Researcher: The target is a Mycobacterium acyl-CoA dehydrogenase N-terminal domain protein: MNLELSDEQLALRDTVRRFVAEKASIAGHVRPLLDDPTGVTSEVWQGLADLGTTGLLVPQHYGGAGMTMVEAGIVLEELGAALYPGPWLSSAVAATRALIRFGVDAAAFLPGIAEGTTIATVGL

The starting binder is this nanobody: EVQLVESGGGVVQPGGSLRLSCVASRIDYILLPVAWYRQTPGNQRDWLATISFRGRIEYADSVKGRFTVSRDNAKNTVYLQMNSLRPEDTALYYCRDLLFDYWGQGTLVTVSS

Here is the predicted structure of the unmutated complex.
Amino acid sequence: MNLELSDEQLALRDTVRRFVAEKASIAGHVRPLLDDPTGVTSEVWQGLADLGTTGLLVPQHYGGAGMTMVEAGIVLEELGAALYPGPWLSSAVAATRALIRFGVDAAAFLPGIAEGTTIATVGL
Amino acid sequence: EVQLVESGGGVVQPGGSLRLSCVASRIDYILLPVAWYRQTPGNQRDWLATISFRGRIEYADSVKGRFTVSRDNAKNTVYLQMNSLRPEDTALYYCRDLLFDYWGQGTLVTVSS
């Protein structure tokens, strides 16, 4: 119990670490994407959505997991270590938090963000 | 700590049906990606089926066509419908949350005459 992360938080880290090692490795994912101007494949994004990470911070009544920035930070650290170039941070964290805090449009966007069918950025 | 709780196990004759349920012990915890496993004594847990956060479903070949996974978001419950049960389906059945790696304690299914 003297660990910095809880057992649940370590399990989340290991799950995301395993996912990115399998699906988004530098050799298998990042290097082929250097020829792709988007820098993102739908397979990796679909996997992140299937795990629930795209809705990690989305409130449960909008179809998300309703978790905290601690869990988001764990996911972000693993994606960053794997050099994931996709829009997870901008959509799952930044746009989600802006819509929760300021947005009159939360019902219009948050369910799609949670499912990964809407990719949002903070530009407004 | 979150615990998953399976229910709906029991004794059934070959060819029969059972529906298992998986719920979380905390009312504020949402079951996200969930997988079902089974285990006979002395063996490793065998994967049966997965339902992803978005509702995508995959099955092991051994149960395809006989078992169906579904999720009821209003009840925060994942189900395993088991049809055409066979004696070899006798096992302890577990659900597992795939994001946080939580396991249930299991529910026993016995298929016998």

Where do they meet?

Modeller: On the target's helices and neighbouring loops. Target Leu12, Leu51 and Met67 offer nonpolar surface to the binder's CDR3 loop, acidic Asp50 faces CDR2, and Gln60 and Ala65 meet CDR1. Numbering is sequential along each chain, with no antibody scheme. All structures and changes in binding here are predicted rather than measured.

Researcher: What does I30S/F53L do?

Modeller: It is expected to hurt. Binder Ile30 rests against target Gln60, while Phe53 in CDR2 covers target Gly52 and Ala114. Both edits reduce nonpolar surface, but the mutant cannot be placed reliably, and neither edit can be singled out.

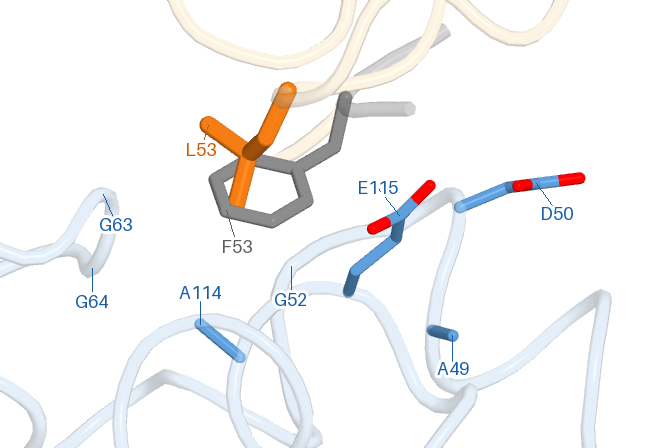
F53L near target Asp50, Gly52 and Ala114, with the old side chain gray, the new one orange and target residues blue. Here and below, any dashes link polar atoms that lie close in one sampled model; the text counts only contacts that most of the models share.

Researcher: And L99I/F100Y, in CDR3?

Modeller: This pair is also expected to hurt. Binder Leu99 lies against target Leu12 and Leu51, and Phe100 against target Glu8, Leu12 and Met67. The new contacts are uncertain, though altered branching or an added hydroxyl may suit this largely greasy patch poorly.

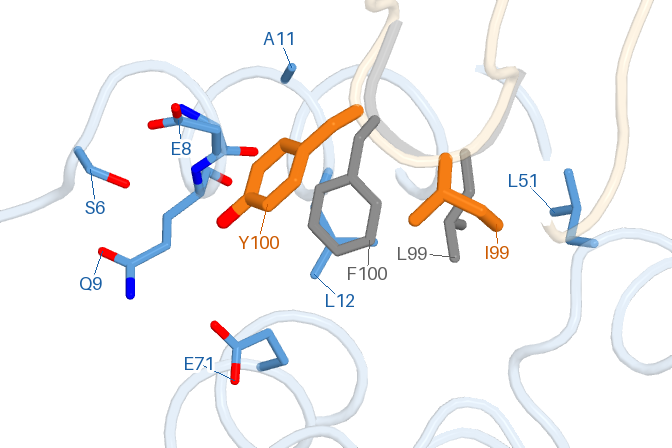
L99I/F100Y, overlaid on the earlier pose, near target Glu8, Leu12 and Leu51.

Researcher: What about S52T/L99N?

Modeller: The prediction is that it hurts. Binder Ser52 hydrogen-bonds to target Asp50, and threonine adds a methyl there. Asparagine puts a polar amide where Leu99 meets the target's leucines. Either could be costly, and no dependable pose emerges.

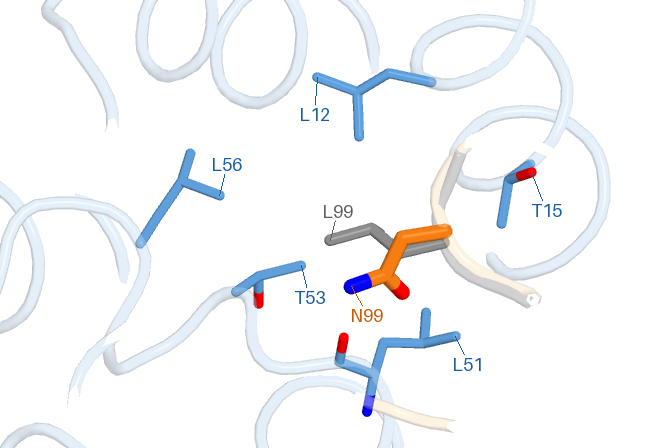
L99N, overlaid on the earlier pose, near target Leu12, Thr15 and Leu51.

Researcher: How does L98R/D101G fare?

Modeller: It is expected to hurt. In CDR3, Leu98 only grazes target Thr15, and Asp101 target Ala11. Such light contacts do not explain the result, and the mutant's placement is unresolved.

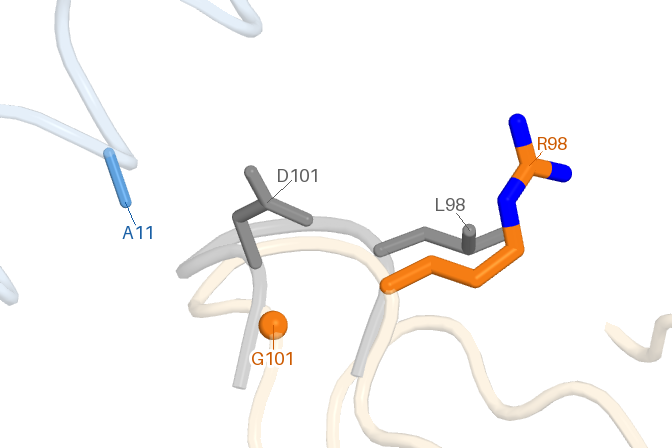
L98R/D101G beside target Ala11.

Researcher: And L98W alone?

Modeller: Tryptophan is expected to hurt too. Its large ring may not fit where leucine brushes target Thr15, although there is no trustworthy pose to confirm that.

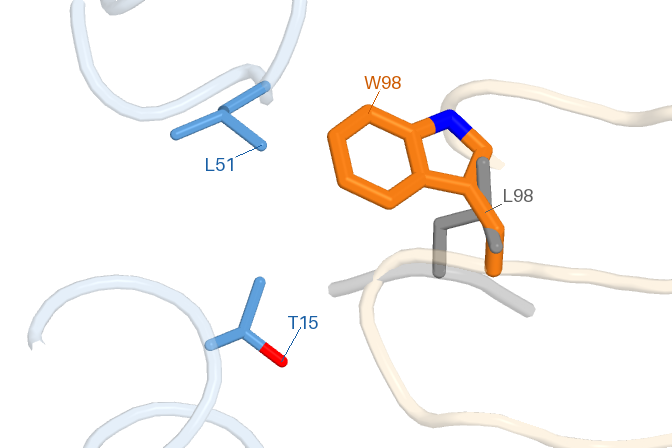
L98W near target Thr15 and Leu51.

Researcher: What happens with D28T/E58K?

Modeller: This mutant is expected to help, and becomes the best design so far. In CDR2, Glu58 has no stable contact, whereas Lys58 forms a salt bridge with target Asp50. Binder Ser52 and Arg54 give up their bonds to that aspartate, and position 28 in CDR1 loses its backbone hydrogen bond to target Gln60. Swapping negative charge for positive near an acid plausibly pays, but the two edits are not separated.

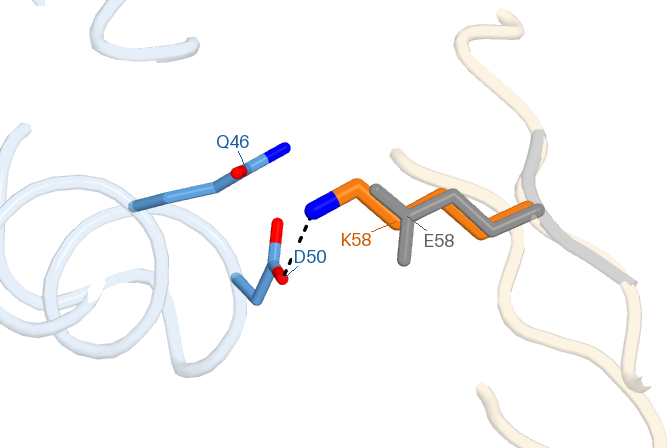
E58K near target Gln46 and Asp50, with the old binder overlaid on the new pose.

Researcher: Building on that, what does R54G/L98G do?

Modeller: It is expected to hurt badly. In the best design so far, Arg54 in CDR2 lies against target Pro111 and Glu115, with a backbone hydrogen bond to the latter, and Leu98 now meets target Leu51. Glycines remove both side chains and may loosen the loops. No convincing pose remains.

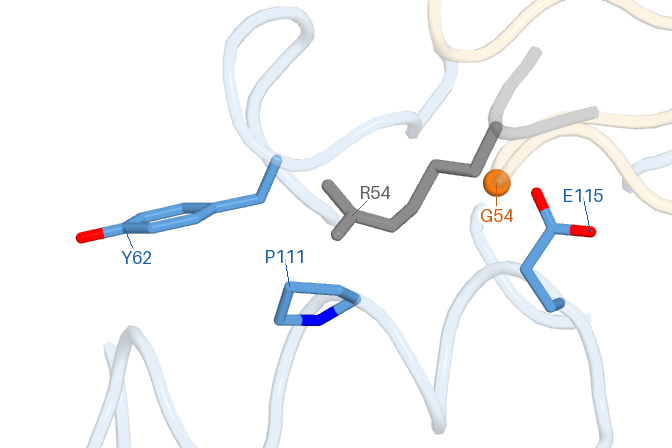
R54G, overlaid on the earlier pose, near target Tyr62, Pro111 and Glu115.

Researcher: And R54G by itself?

Modeller: Even alone, it is expected to hurt greatly. The new contacts are unclear, but this isolates binder Arg54, whose long, positive side chain probably suits the surface around target Pro111 and Glu115.

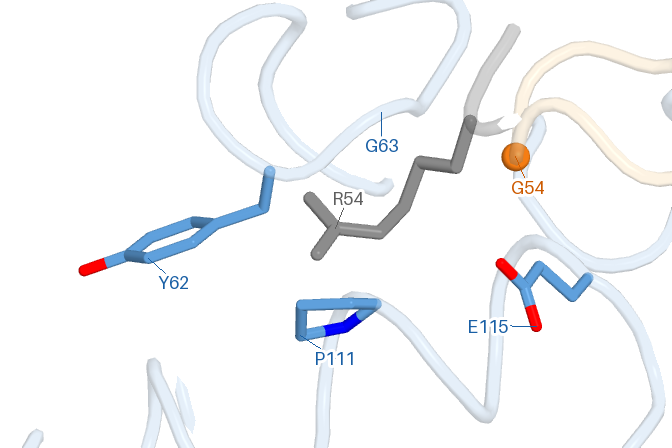
R54G near target Gly63, Pro111 and Glu115.

Researcher: What about L99F?

Modeller: Phenylalanine is expected to hurt severely. Binder Leu99 nestles against target Leu12 and Leu51 and makes a backbone hydrogen bond to target Thr15. The ring is nonpolar too, yet yields no reliable placement, suggesting that shape matters here.

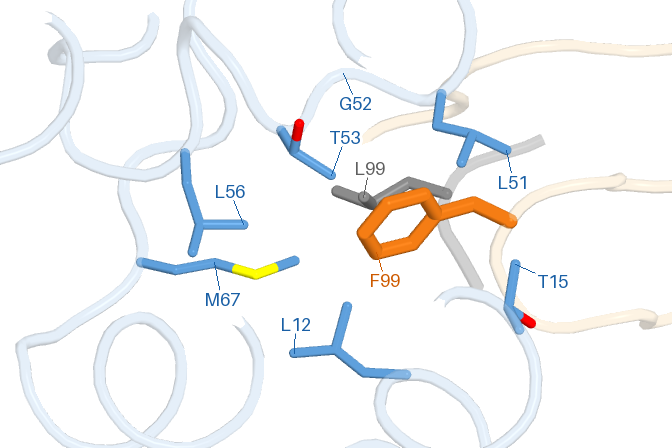
L99F among target Leu12, Thr15, Leu51 and Leu56.

Researcher: How about R54G/L98R?

Modeller: It is expected to hurt, though less drastically than R54G alone. It removes the arginine lying on target Pro111 and Glu115 and puts a charge where Leu98 meets target Leu51. Without a settled pose, the contacts cannot explain the milder loss.

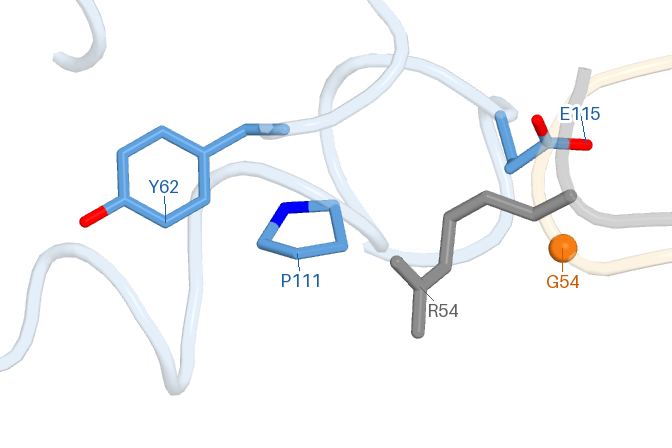
R54G, superimposed on the earlier pose, beside target Tyr62, Pro111 and Glu115.

Researcher: What does R96T do?

Modeller: That edit is expected to hurt. Arg96 in CDR3 sits near target Arg18, so removing its charge might seem useful, but the mutant has no clear placement. Contacts do not account for this; perhaps the arginine supports the binder's own loop.

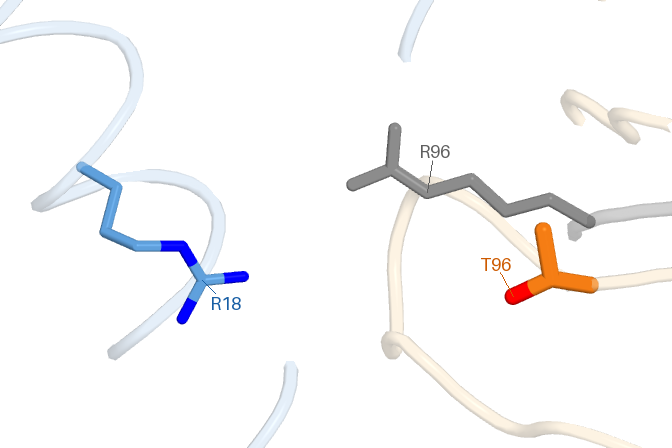
R96T beside target Arg18.

Researcher: And I30Y/P33Y, in CDR1?

Modeller: Together they are expected to hurt a great deal. Ile30 leans on target Gln60, and Pro33 skims target Asp50, Leu51 and Gly52. The tyrosines' contacts are undetermined; their bulk may crowd the interface, or losing proline may reshape the loop.

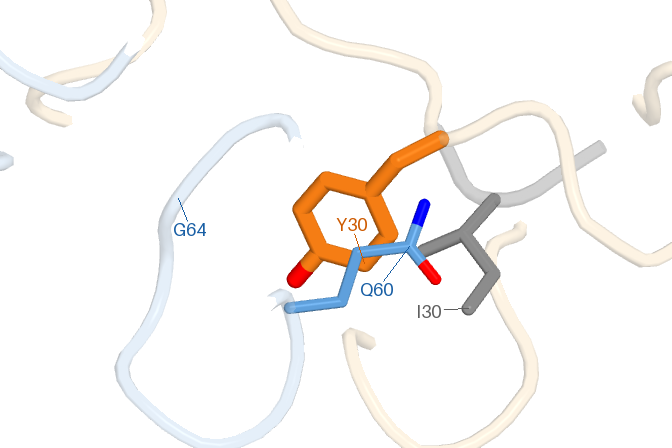
I30Y near target Gln60 and Gly64.

Researcher: What about F53L/D101G?

Modeller: It is expected to hurt sharply. In the best design so far, Phe53 touches target Gly63, and Asp101 forms a salt bridge with target Arg18. Glycine cannot keep that bridge, a plausible cost, but the pose is uncertain and F53L may contribute.

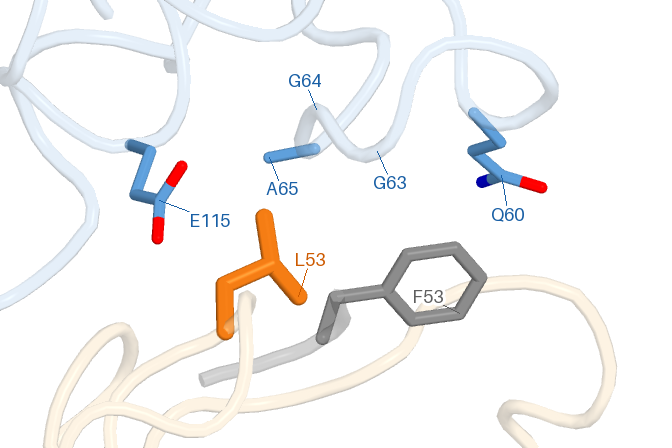
F53L near target Gln60, Gly63 and Glu115.

Researcher: And F53R?

Modeller: Arginine is expected to help, and joins the best design so far. It keeps phenylalanine's contact with target Gly63, while binder Pro33 gains packing against target Gly52, and binder Arg54 against Gly63. Binder Glu1 also loses an unfavorable approach to target Asp7. Arg53 makes no salt bridge, so the benefit may come from how its neighbours settle.

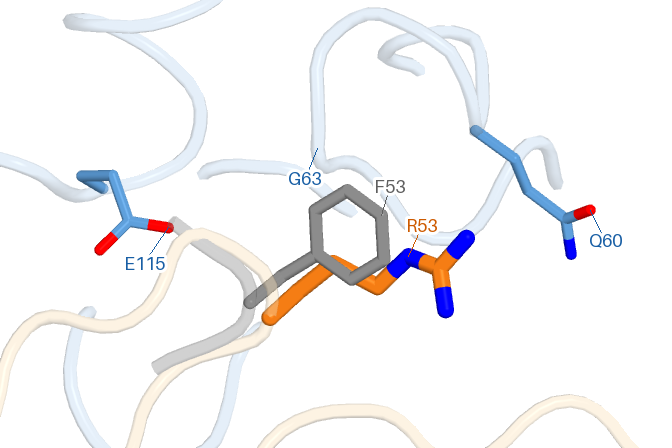
F53R near target Gln60, Gly63 and Glu115.

Researcher: How does I30P/V34M fare?

Modeller: The pair is expected to help, and both edits carry forward. Pro30 keeps isoleucine's contact with target Gln60 and adds target Ala65, while binder position 34 has no lasting contact before or after. Binder Tyr29 gains packing against target Met67 and a hydrogen bond to target Glu71. Elsewhere, Arg96 is no longer near target Arg18, but Arg54 loses its backbone bond to target Glu115, and Glu1 again approaches target Asp7. Proline may hold CDR1 in a useful shape, though methionine could act indirectly.

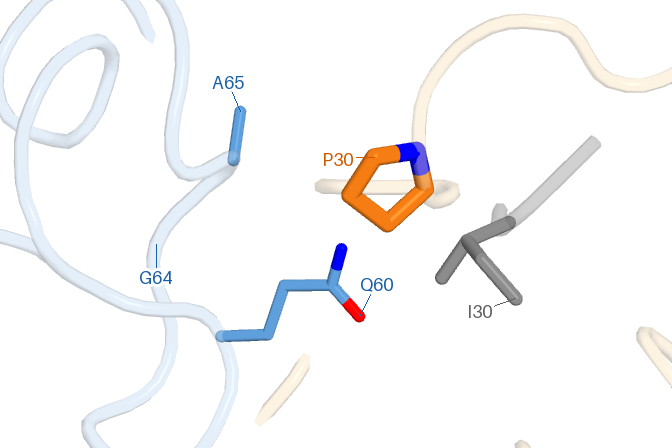
I30P near target Gln60, Gly64 and Ala65.

Researcher: What happens with L32K/Y102L?

Modeller: It is expected to hurt substantially. Leu32 in CDR1 covers target Gly52, Gly64 and Ala65, whereas Tyr102 in CDR3 only brushes target Asp7, Glu8 and Ala11. Burying lysine against small, uncharged residues could be expensive, but that edit is not isolated and no firm pose emerges.

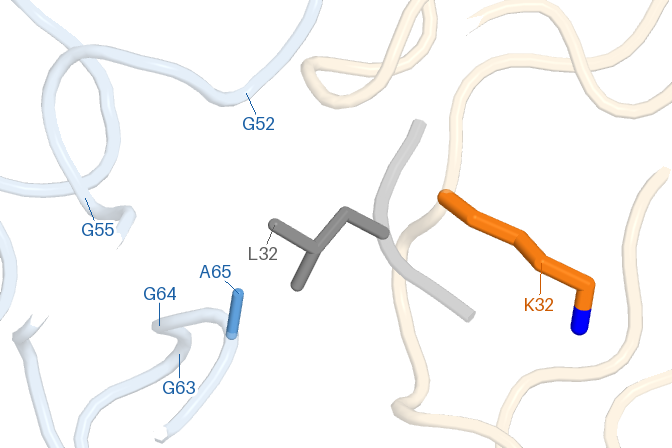
L32K near target Gly52, Gly64 and Ala65.

Researcher: And Y29E/Y102H?

Modeller: This mutant is expected to hurt badly. Binder Tyr29 lies against target Glu8, Met67 and Glu71, hydrogen-bonding to the last. Glu29 loses those contacts and sets its negative charge near Glu8, probably causing repulsion, while His102 loses tyrosine's faint contacts. Packing also disappears between binder Leu32 and target Gly52, and between binder Leu99 and target Thr53 and Leu56. Both edits may contribute.

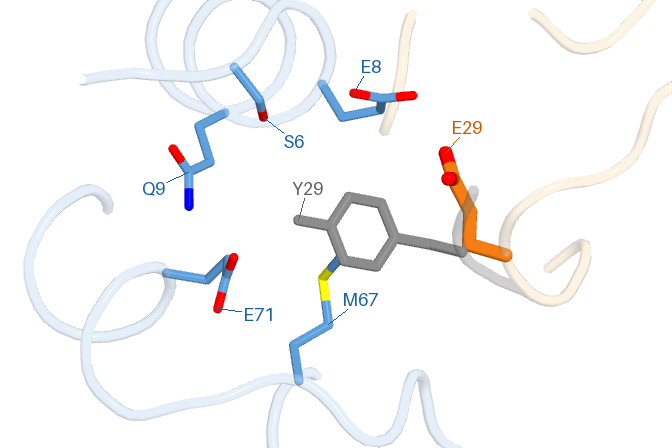
Y29E near target Glu8, Met67 and Glu71.

Researcher: Which design comes out best overall?

Modeller: The one carrying D28T/I30P/V34M/F53R/E58K. It is predicted to bind far better than the start, with moderate confidence in the interface. Its sequence is: EVQLVESGGGVVQPGGSLRLSCVASRITYPLLPMAWYRQTPGNQRDWLATISRRGRIKYADSVKGRFTVSRDNAKNTVYLQMNSLRPEDTALYYCRDLLFDYWGQGTLVTVSS

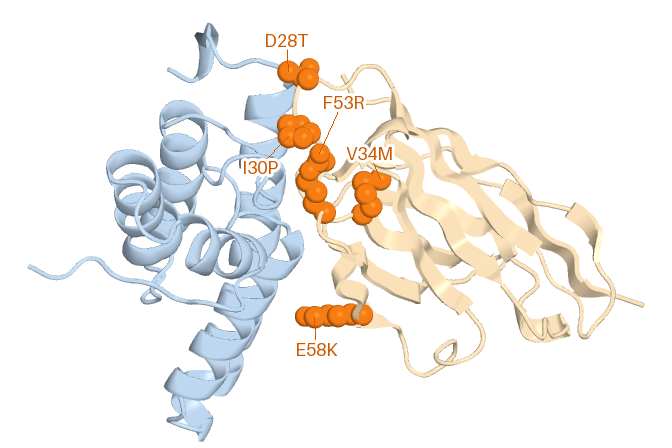
The final complex, with the target pale blue, the binder pale orange and side chains that differ from the start as orange spheres.

Researcher: So what does this target want from a binder?

Modeller: The predictions favor closely fitted nonpolar side chains at the centre. In CDR3, that means Leu98 against target Leu51, Leu99 against target Leu12, Thr53 and Leu56, and Phe100 against target Leu12 and Met67. In CDR1, Pro30, Leu32 and Pro33 fit the target's loop residues, while Tyr29 offers a ring to target Met67 and a hydrogen bond to target Glu71.

Around these, they favor complementary charges: Lys58 for target Asp50, Arg56 for target Glu115, and Asp101 for target Arg18. Arginine also suits binder positions 53 and 54, where it provides packing.

They disfavor larger aromatic rings at binder positions 98 and 99, glycine at 54 and threonine at 96. Less certainly, because the evidence comes from paired edits, they argue against a polar residue at 99, a charge at 32 and an acid at 29 facing target Glu8.